Client: The target is a BLUF domain-containing protein from Sneathiella: MHYLVYVSSARHLMDEEELLAILETSRSSNTNDYITGMLLYKDGSFMQVLEGEESTIERTYARIAKDRRHEGLILLRKGKTEKRYFPGWSMGFRSVNAEDLKNIPGFQNIKDGRFTDPAIVDNPHIAMTALKAFND

The starting minibinder is: DKDIEEARKLAQKFIRELKKIAKESPDEFYDTVQKYIDELKKLEDKNPDLIDFFIPLLKFYAKRFAKHIKGKSKKKFEKIFQ

Folding the sequences together gives this model.
């Protein structure tokens, strides 16, 4: 099992419809490839964790790097992992008010810049450290 | 994990300070970015993962803040973000 973490800049500030479209496309593609993880968006920046088989994750990352919706991609970390740390979430967004997004699978409501889900808060993995640093 | 948490707090502090410096003292911005990178590099002997993780994260944010600085130093920008 492998993981990677990257950050990138959206080419413009995204609205909720654009974020929803990204989430739906990513969830469908990642499900077909047996990829789990978390996608965060904050103030024009993306951060994503991908978990799955090494070759599949590398192909997915290469496809993501060509996506015209963002730029300035930086790989922060990749490596082996003992398990999936985000098996119940495909994607999550940080939004000021996400009432329309609350029923979307994988959506994580982040209140006051903090995760509230115990599975996230107590997660010791280095990828979670990245998500916490990004979210602050 | 204690060392990782301390590095996270330091990197977050540096990122917050760089955001403020970009707005209030832009002439000092690039030199301060390099100073903060060098300070994080001092942690390499304690945990090499800190270099591979938090320095790229600091550079990512610094590059974003730099987009809004008028009168950018192209040479200093390229030195840091090459």
């Amino acid at each position: 099992m492998h993981y990677l973490v990257y950050v990138s800049s959206a080419r413009h500030l995204m609205d909720e419809e654009e974020l929803l479209a990204i989430l739906e496309t990513s969830r469908s593609s990642n499900t077909n490839d047996y990829i789990t993880g978390m996608l965060l968006y904050k103030d024009g920046s993306f951060m994503q964790v991908l978990e799955g088989e090494e070759s599949t994750i590398e192909r997915t990352y290469a496809r993501i790097a060509k996506d015209r919706r963002h730029e300035g991609l930086i790989l922060l970390r990749k490596g082996k992992t003992e398990k999936r740390y985000f098996p119940g979430w495909s994607m999550g967004f940080r939004s000021v008010n996400a009432e329309d997004l609350k029923n979307i699978p994988g959506f994580q409501n982040i209140k006051d810049g903090r995760f509230t889900d115990p599975a996230i808060v107590d997660n010791p993995h280095i990828a979670m450290t990245a998500l916490k640093a990004f979210n602050d | 994990d204690k060392d990782i948490e301390e590095a996270r707090k330091l990197a977050q502090k540096f990122i917050r300070e760089l955001k403020k410096i970009a707005k209030e003292s832009p002439d000092e911005f690039y030199d301060t970015v390099q100073k903060y990178i060098d300070e994080l590099k001092k942690l390499e002997d304690k945990n090499p993962d800190l270099i591979d993780f938090f320095i790229p994260l600091l550079k990512f944010y610094a590059k974003r803040f730099a987009k809004h600085i008028k009168g950018k130093s192209k040479k200093k920008f390229e030195k840091i973000f090459q």

Consultant: All structures and binding outcomes here are computed predictions, not measurements.

Client: Binder Asp52 grazes target Leu76 and Arg77. Does D52A improve predicted binding over the starting design?

Consultant: No, it is on a par. Alanine brushes the same residues, so the acid seems dispensable.

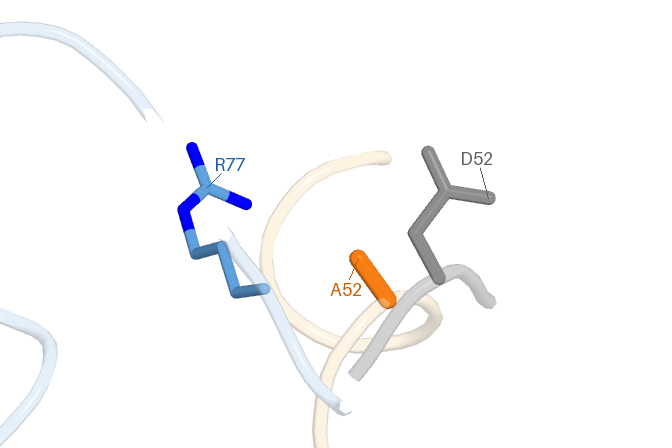
D52A beside target Arg77, with the old side chain gray, the new one orange and target residues blue. Dashes in these pictures mark polar contacts in a single prediction; a bond that most other predictions lack is treated as absent in the text.

Client: Binder Ile4 rests against target Thr129. Is the I4L mutant predicted to be a poorer binder than the incumbent, our best design so far?

Consultant: No, an equivalent one. Leucine, similarly sized and hydrophobic, keeps that contact, though binder Asp49 stops packing against target Arg77.

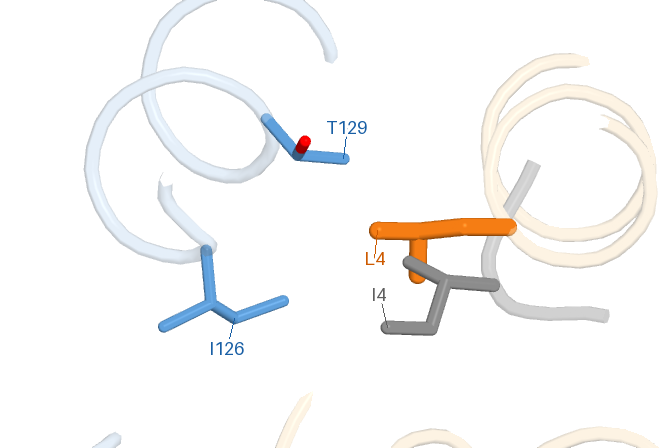
I4L with target Ile126 and Thr129.

Client: Binder Arg8 lies against target Thr129, Lys132 and Ala133; Gln12 meets target Ala133 and hydrogen-bonds to Asp136; Phe54 touches target Thr129. With R8H, Q12R and F54Q, does the model bind less well?

Consultant: Yes, less well, and without a reliable pose. Lost packing on the target helix may be responsible, but no single mutation can be blamed.

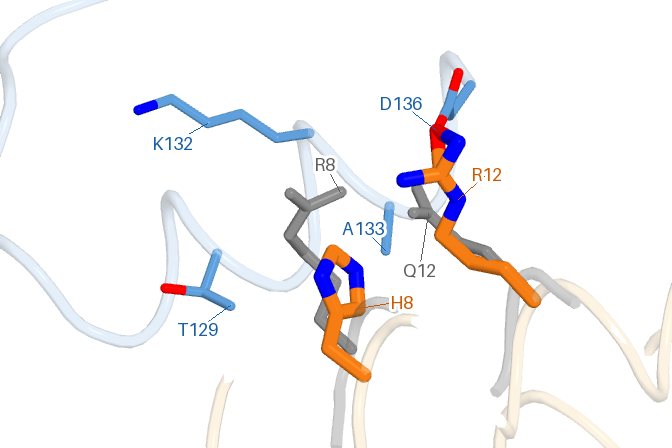
Q12R and R8H with target Thr129, Lys132, Ala133 and Asp136.

Client: Next come Q12E, P56I and F60E. Binder Gln12 contacts target Ala133 and Asp136, Pro56 skims target Ile74 and Leu76, and Phe60 covers target Val7, Ser8, Ser45 and Ile74. Does predicted binding improve?

Consultant: No, it declines sharply, leaving the placement uncertain. One new acid could repel target Asp136 and the other be costly to bury, though their effects aren't separated.

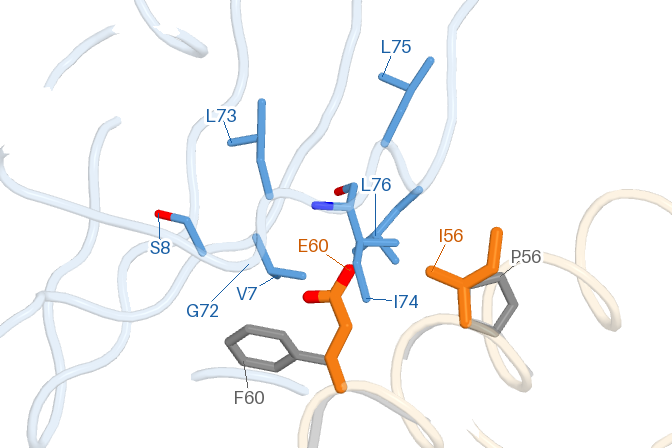
F60E and P56I overlaid on the earlier pose, with target Val7, Ser8 and Gly72 through Leu76.

Client: Is P56Y, replacing the binder proline that skims target Ile74 and Leu76, expected to make a poorer binder?

Consultant: Yes, far poorer, with no dependable pose. A bulky, rigid ring may not fit against this target strand.

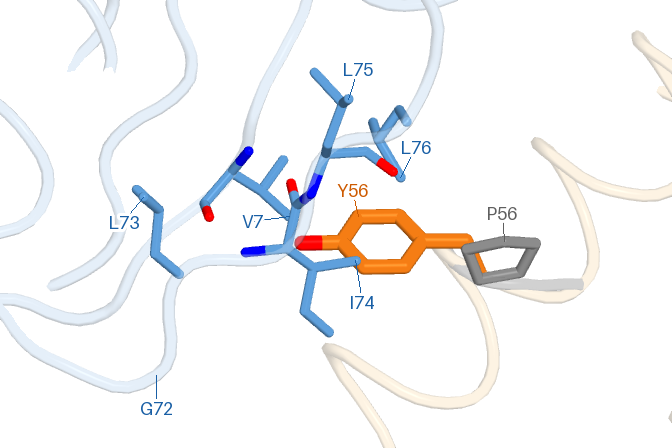
P56Y overlaid on the earlier pose, with target Val7 and Gly72 through Leu76.

Client: D52K returns to the binder aspartate bordering target Leu76 and Arg77. Is it predicted to bind less well?

Consultant: Yes, less well, and its position is unresolved. Since alanine is tolerated, repulsion between lysine and target Arg77 is a likelier cause than losing the acid.

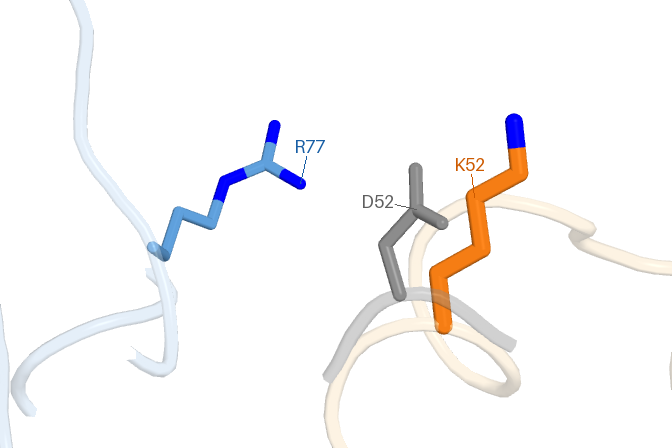
D52K beside target Arg77.

Client: Binder Arg64 hydrogen-bonds to target Ser45 and the backbone of Asp43 and Gly44. Does R64K improve computed binding?

Consultant: Yes, it improves, and this mutant becomes the incumbent. Lysine keeps the bonds to target Asp43 and Ser45 but not Gly44. Its smaller charged tip may suit the loop, although the contacts alone don't explain the gain.

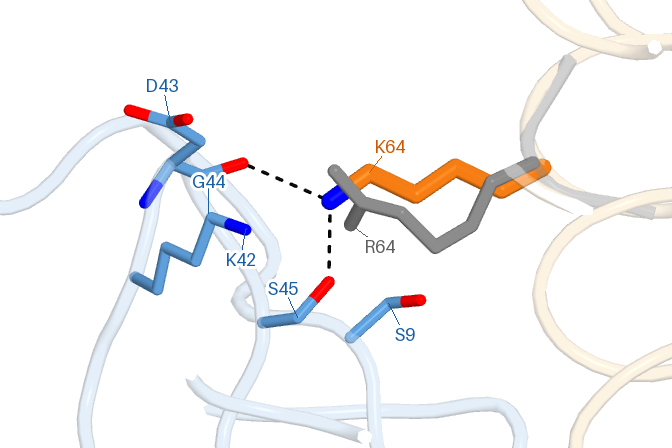
R64K with target Ser9 and Lys42 through Ser45.

Client: Binder Ile4 touches target Thr129, Arg8 spans target Thr129, Lys132 and Ala133, and Tyr61 meets target Phe134. Do I4G, R8V and Y61W make a poorer predicted binder?

Consultant: Yes, poorer. Valine keeps arginine's partners and tryptophan adds target Ser45, but glycine hardly reaches Thr129. Binder Arg16 gains contact with target Asp136, while binder Asp52 loses a salt bridge to target Arg77. Glycine could weaken both packing and its helix, but it isn't tested alone.

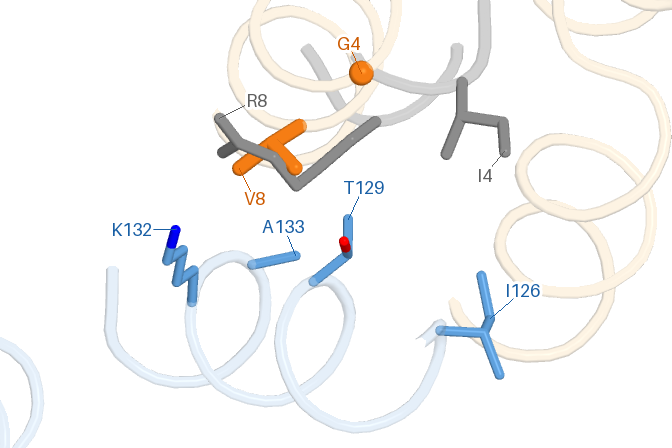
R8V and I4G with target Ile126, Thr129, Lys132 and Ala133.

Client: Consider P56K, F60H and K63F. Binder Pro56 skims target Ile74 and Leu76, Phe60 covers target Val7, Ser8, Ser45 and Ile74, and Lys63 has no lasting partner. Is the mutant expected to bind less well?

Consultant: No, just as well, so the incumbent stays. Lys56 packs against target Ile74 and Leu76, His60 hydrogen-bonds to target Ser45, and Phe63 reaches target Ser9, Glu71 and Gly72. Binder Arg8 trades target Thr129 and Lys132 for a salt bridge with Asp136. Gains and losses may cancel.

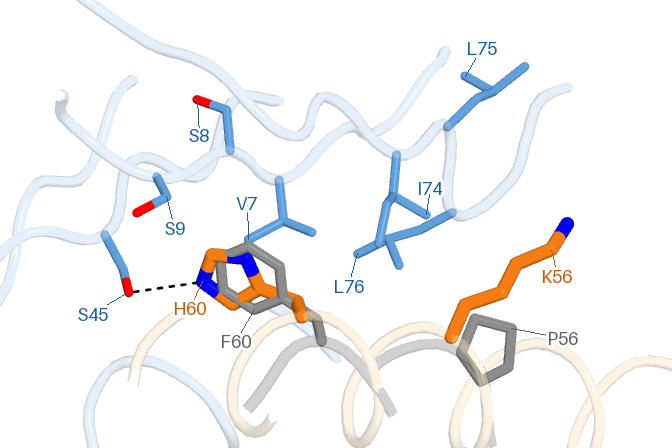
F60H and P56K with target Val7 through Ser9, Ser45 and Ile74 through Leu76.

Client: Does F60H alone, replacing the ring against target Val7, Ser8, Ser45 and Ile74, improve predicted binding?

Consultant: No, it declines. Histidine touches target Val7, Ser8 and Ser9 and hydrogen-bonds to Ser45, but gives up Ile74. Binder Arg16 also loses its salt bridge to target Asp136. The new bond apparently cannot offset these losses.

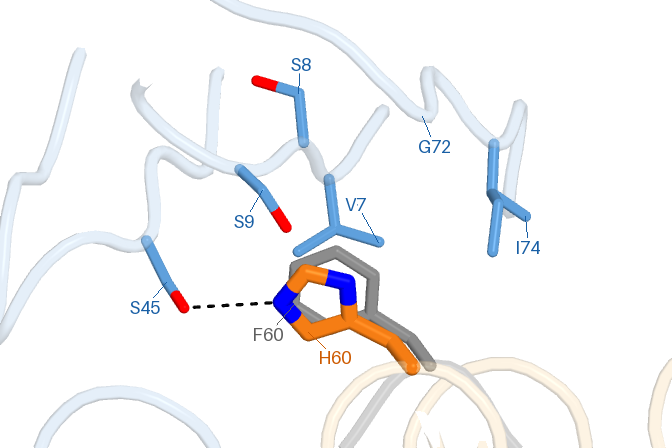
F60H with target Val7 through Ser9, Ser45, Gly72 and Ile74.

Client: Now combine F53V, P56K and F60H. Binder Phe53 leans on target Arg77 and Ala130, with Pro56 and Phe60 as before. Is this a poorer binder in the predictions?

Consultant: No, a far better one, and the new incumbent. Val53 sits against target Leu76 and Arg77. Lys56 covers target Ile74 and Leu76 and hydrogen-bonds to the Leu75 backbone, while His60 bonds to target Ser45. Binder Leu50 gains target Ile126 and Thr129, and binder Phe54 gains target Ala133, although contacts with target Asp136 and the Asp52 salt bridge are lost.

Perhaps the smaller valine lets the helix settle while lysine covers the Ile74 that histidine abandons. The credit belongs to the combination.

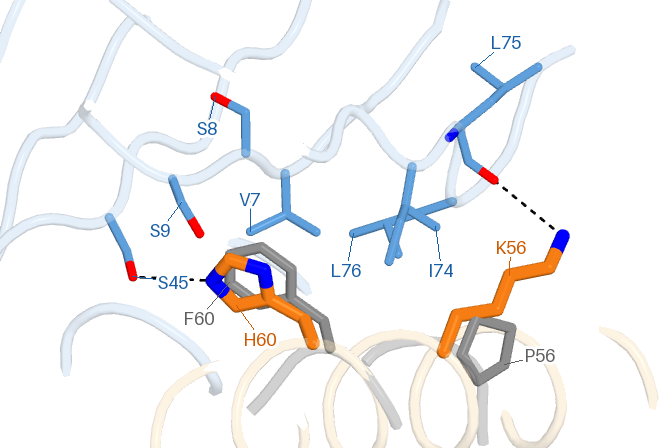
F60H and P56K with target Val7 through Ser9, Ser45 and Ile74 through Leu76.

Client: Binder Ile4 still rests on target Thr129. Is the I4K mutant predicted to bind less well?

Consultant: Yes, much less well, with no trustworthy pose. Given that leucine is tolerated earlier, this site probably favors hydrophobic packing over charge.

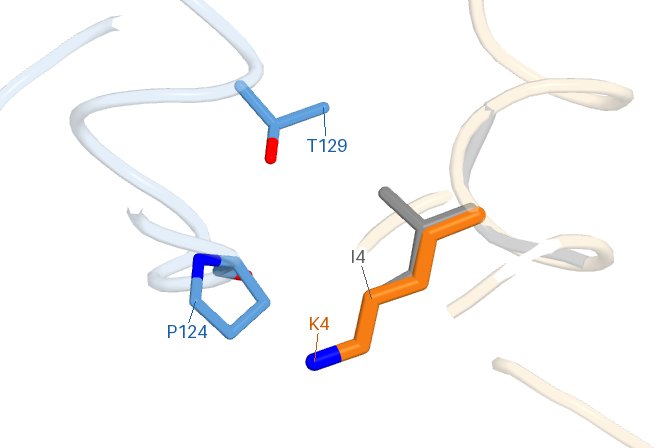
I4K overlaid on the earlier pose, with target Pro124 and Thr129.

Client: Binder Gln12 now touches target Ala133 and hydrogen-bonds to the backbone of Lys132 and Ala133. Does Q12R improve modelled binding?

Consultant: No, it is on a par. Arginine instead contacts target Asp136 and bonds to its backbone. Binder Arg8 gains a salt bridge to that aspartate, while binder Leu50 loses target Ile126. It looks like an even exchange.

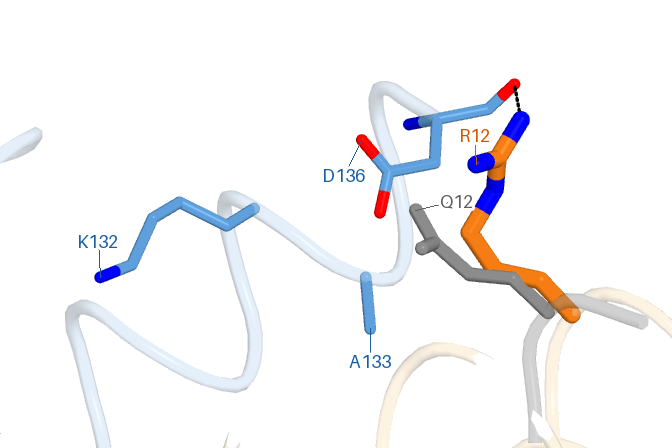
Q12R with target Lys132, Ala133 and Asp136.

Client: Binder Arg8 and Gln12 hold the target helix around Lys132 and Ala133, and Asp49 forms a salt bridge with target Arg77. Do R8N, Q12N and D49R give a poorer predicted binder?

Consultant: Yes, far poorer, and no pose is convincing. The asparagines may be too short, and Arg49 could repel target Arg77; any of these could contribute.

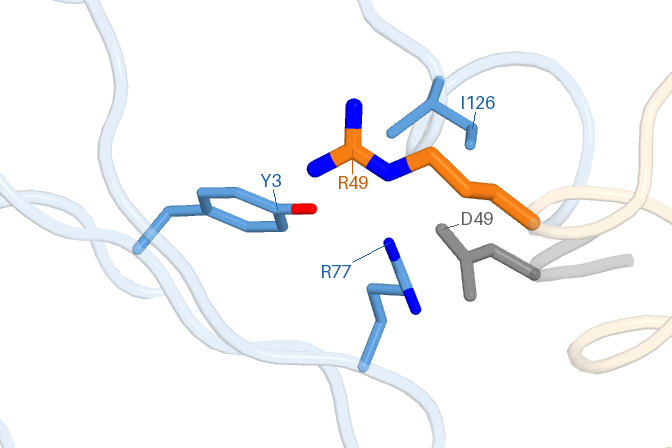
D49R with target Tyr3, Arg77 and Ile126.

Client: Binder Lys19 makes no consistent target contact. Is K19R expected to bind less well?

Consultant: No, just as well. Arginine finds no steady partner either, which probably explains the tie.

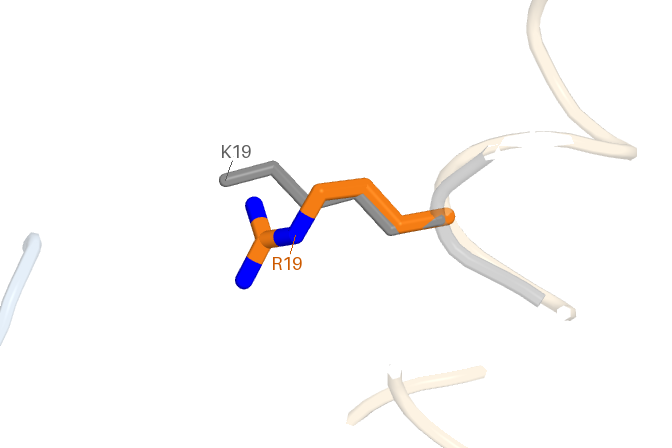
K19R, with no target residue close enough to draw.

Client: Binder Asp49 packs against target Arg77 and pairs with its charge. Does D49E improve predicted binding?

Consultant: No, it is on a par. Glutamate keeps the packing without the salt bridge, and binder Leu50 loses target Ile126. That bridge therefore seems inessential.

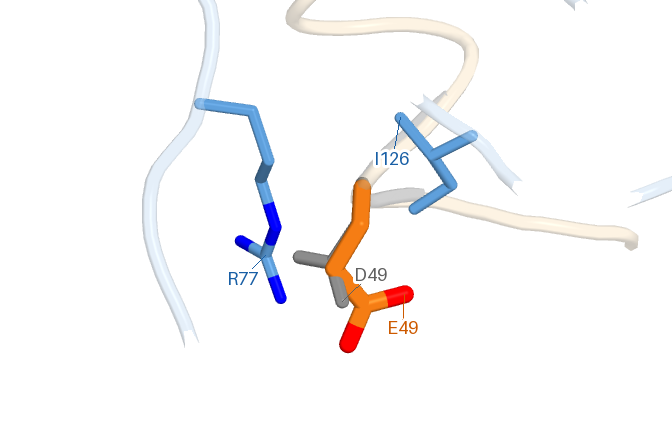
D49E with target Arg77 and Ile126.

Client: Which design comes out best?

Consultant: The one carrying F53V, P56K, F60H and R64K, predicted to bind far better than the start, with a confidently modelled interface: DKDIEEARKLAQKFIRELKKIAKESPDEFYDTVQKYIDELKKLEDKNPDLIDVFIKLLKHYAKKFAKHIKGKSKKKFEKIFQ

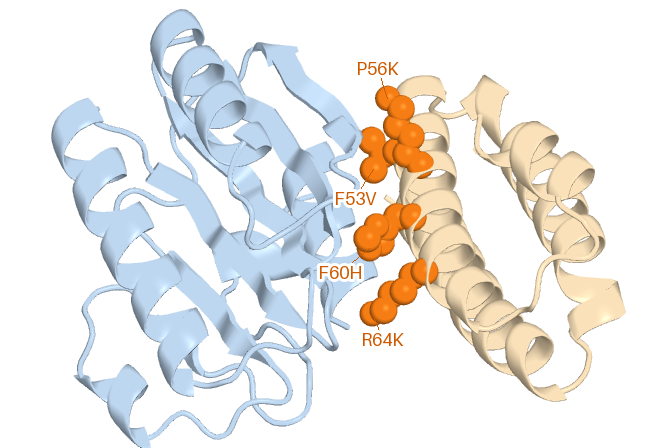
The final complex, target pale blue and binder pale orange, with side chains that differ from the start as orange spheres.

Client: What does this target want from a binder?

Consultant: The predictions favor hydrophobic side chains at binder positions 4, 50, 54, 57 and 61, against the target helix from Ile126 to Phe134, with long polar Arg8 and Gln12 alongside. On the target strands, they favor compact Val53, flexible Lys56 and hydrogen-bonding His60 together; that histidine alone is a setback. Binder Lys64 suits target Asp43 and Ser45, while binder Asp49 and Lys67 complement target Arg77 and Glu71.

They disfavor lysine at binder position 4, tyrosine at 56, and positive charge near target Arg77 at 52 and possibly 49. Glycine at 4 and glutamate at 60 are also suspect, though each appears only alongside other mutations.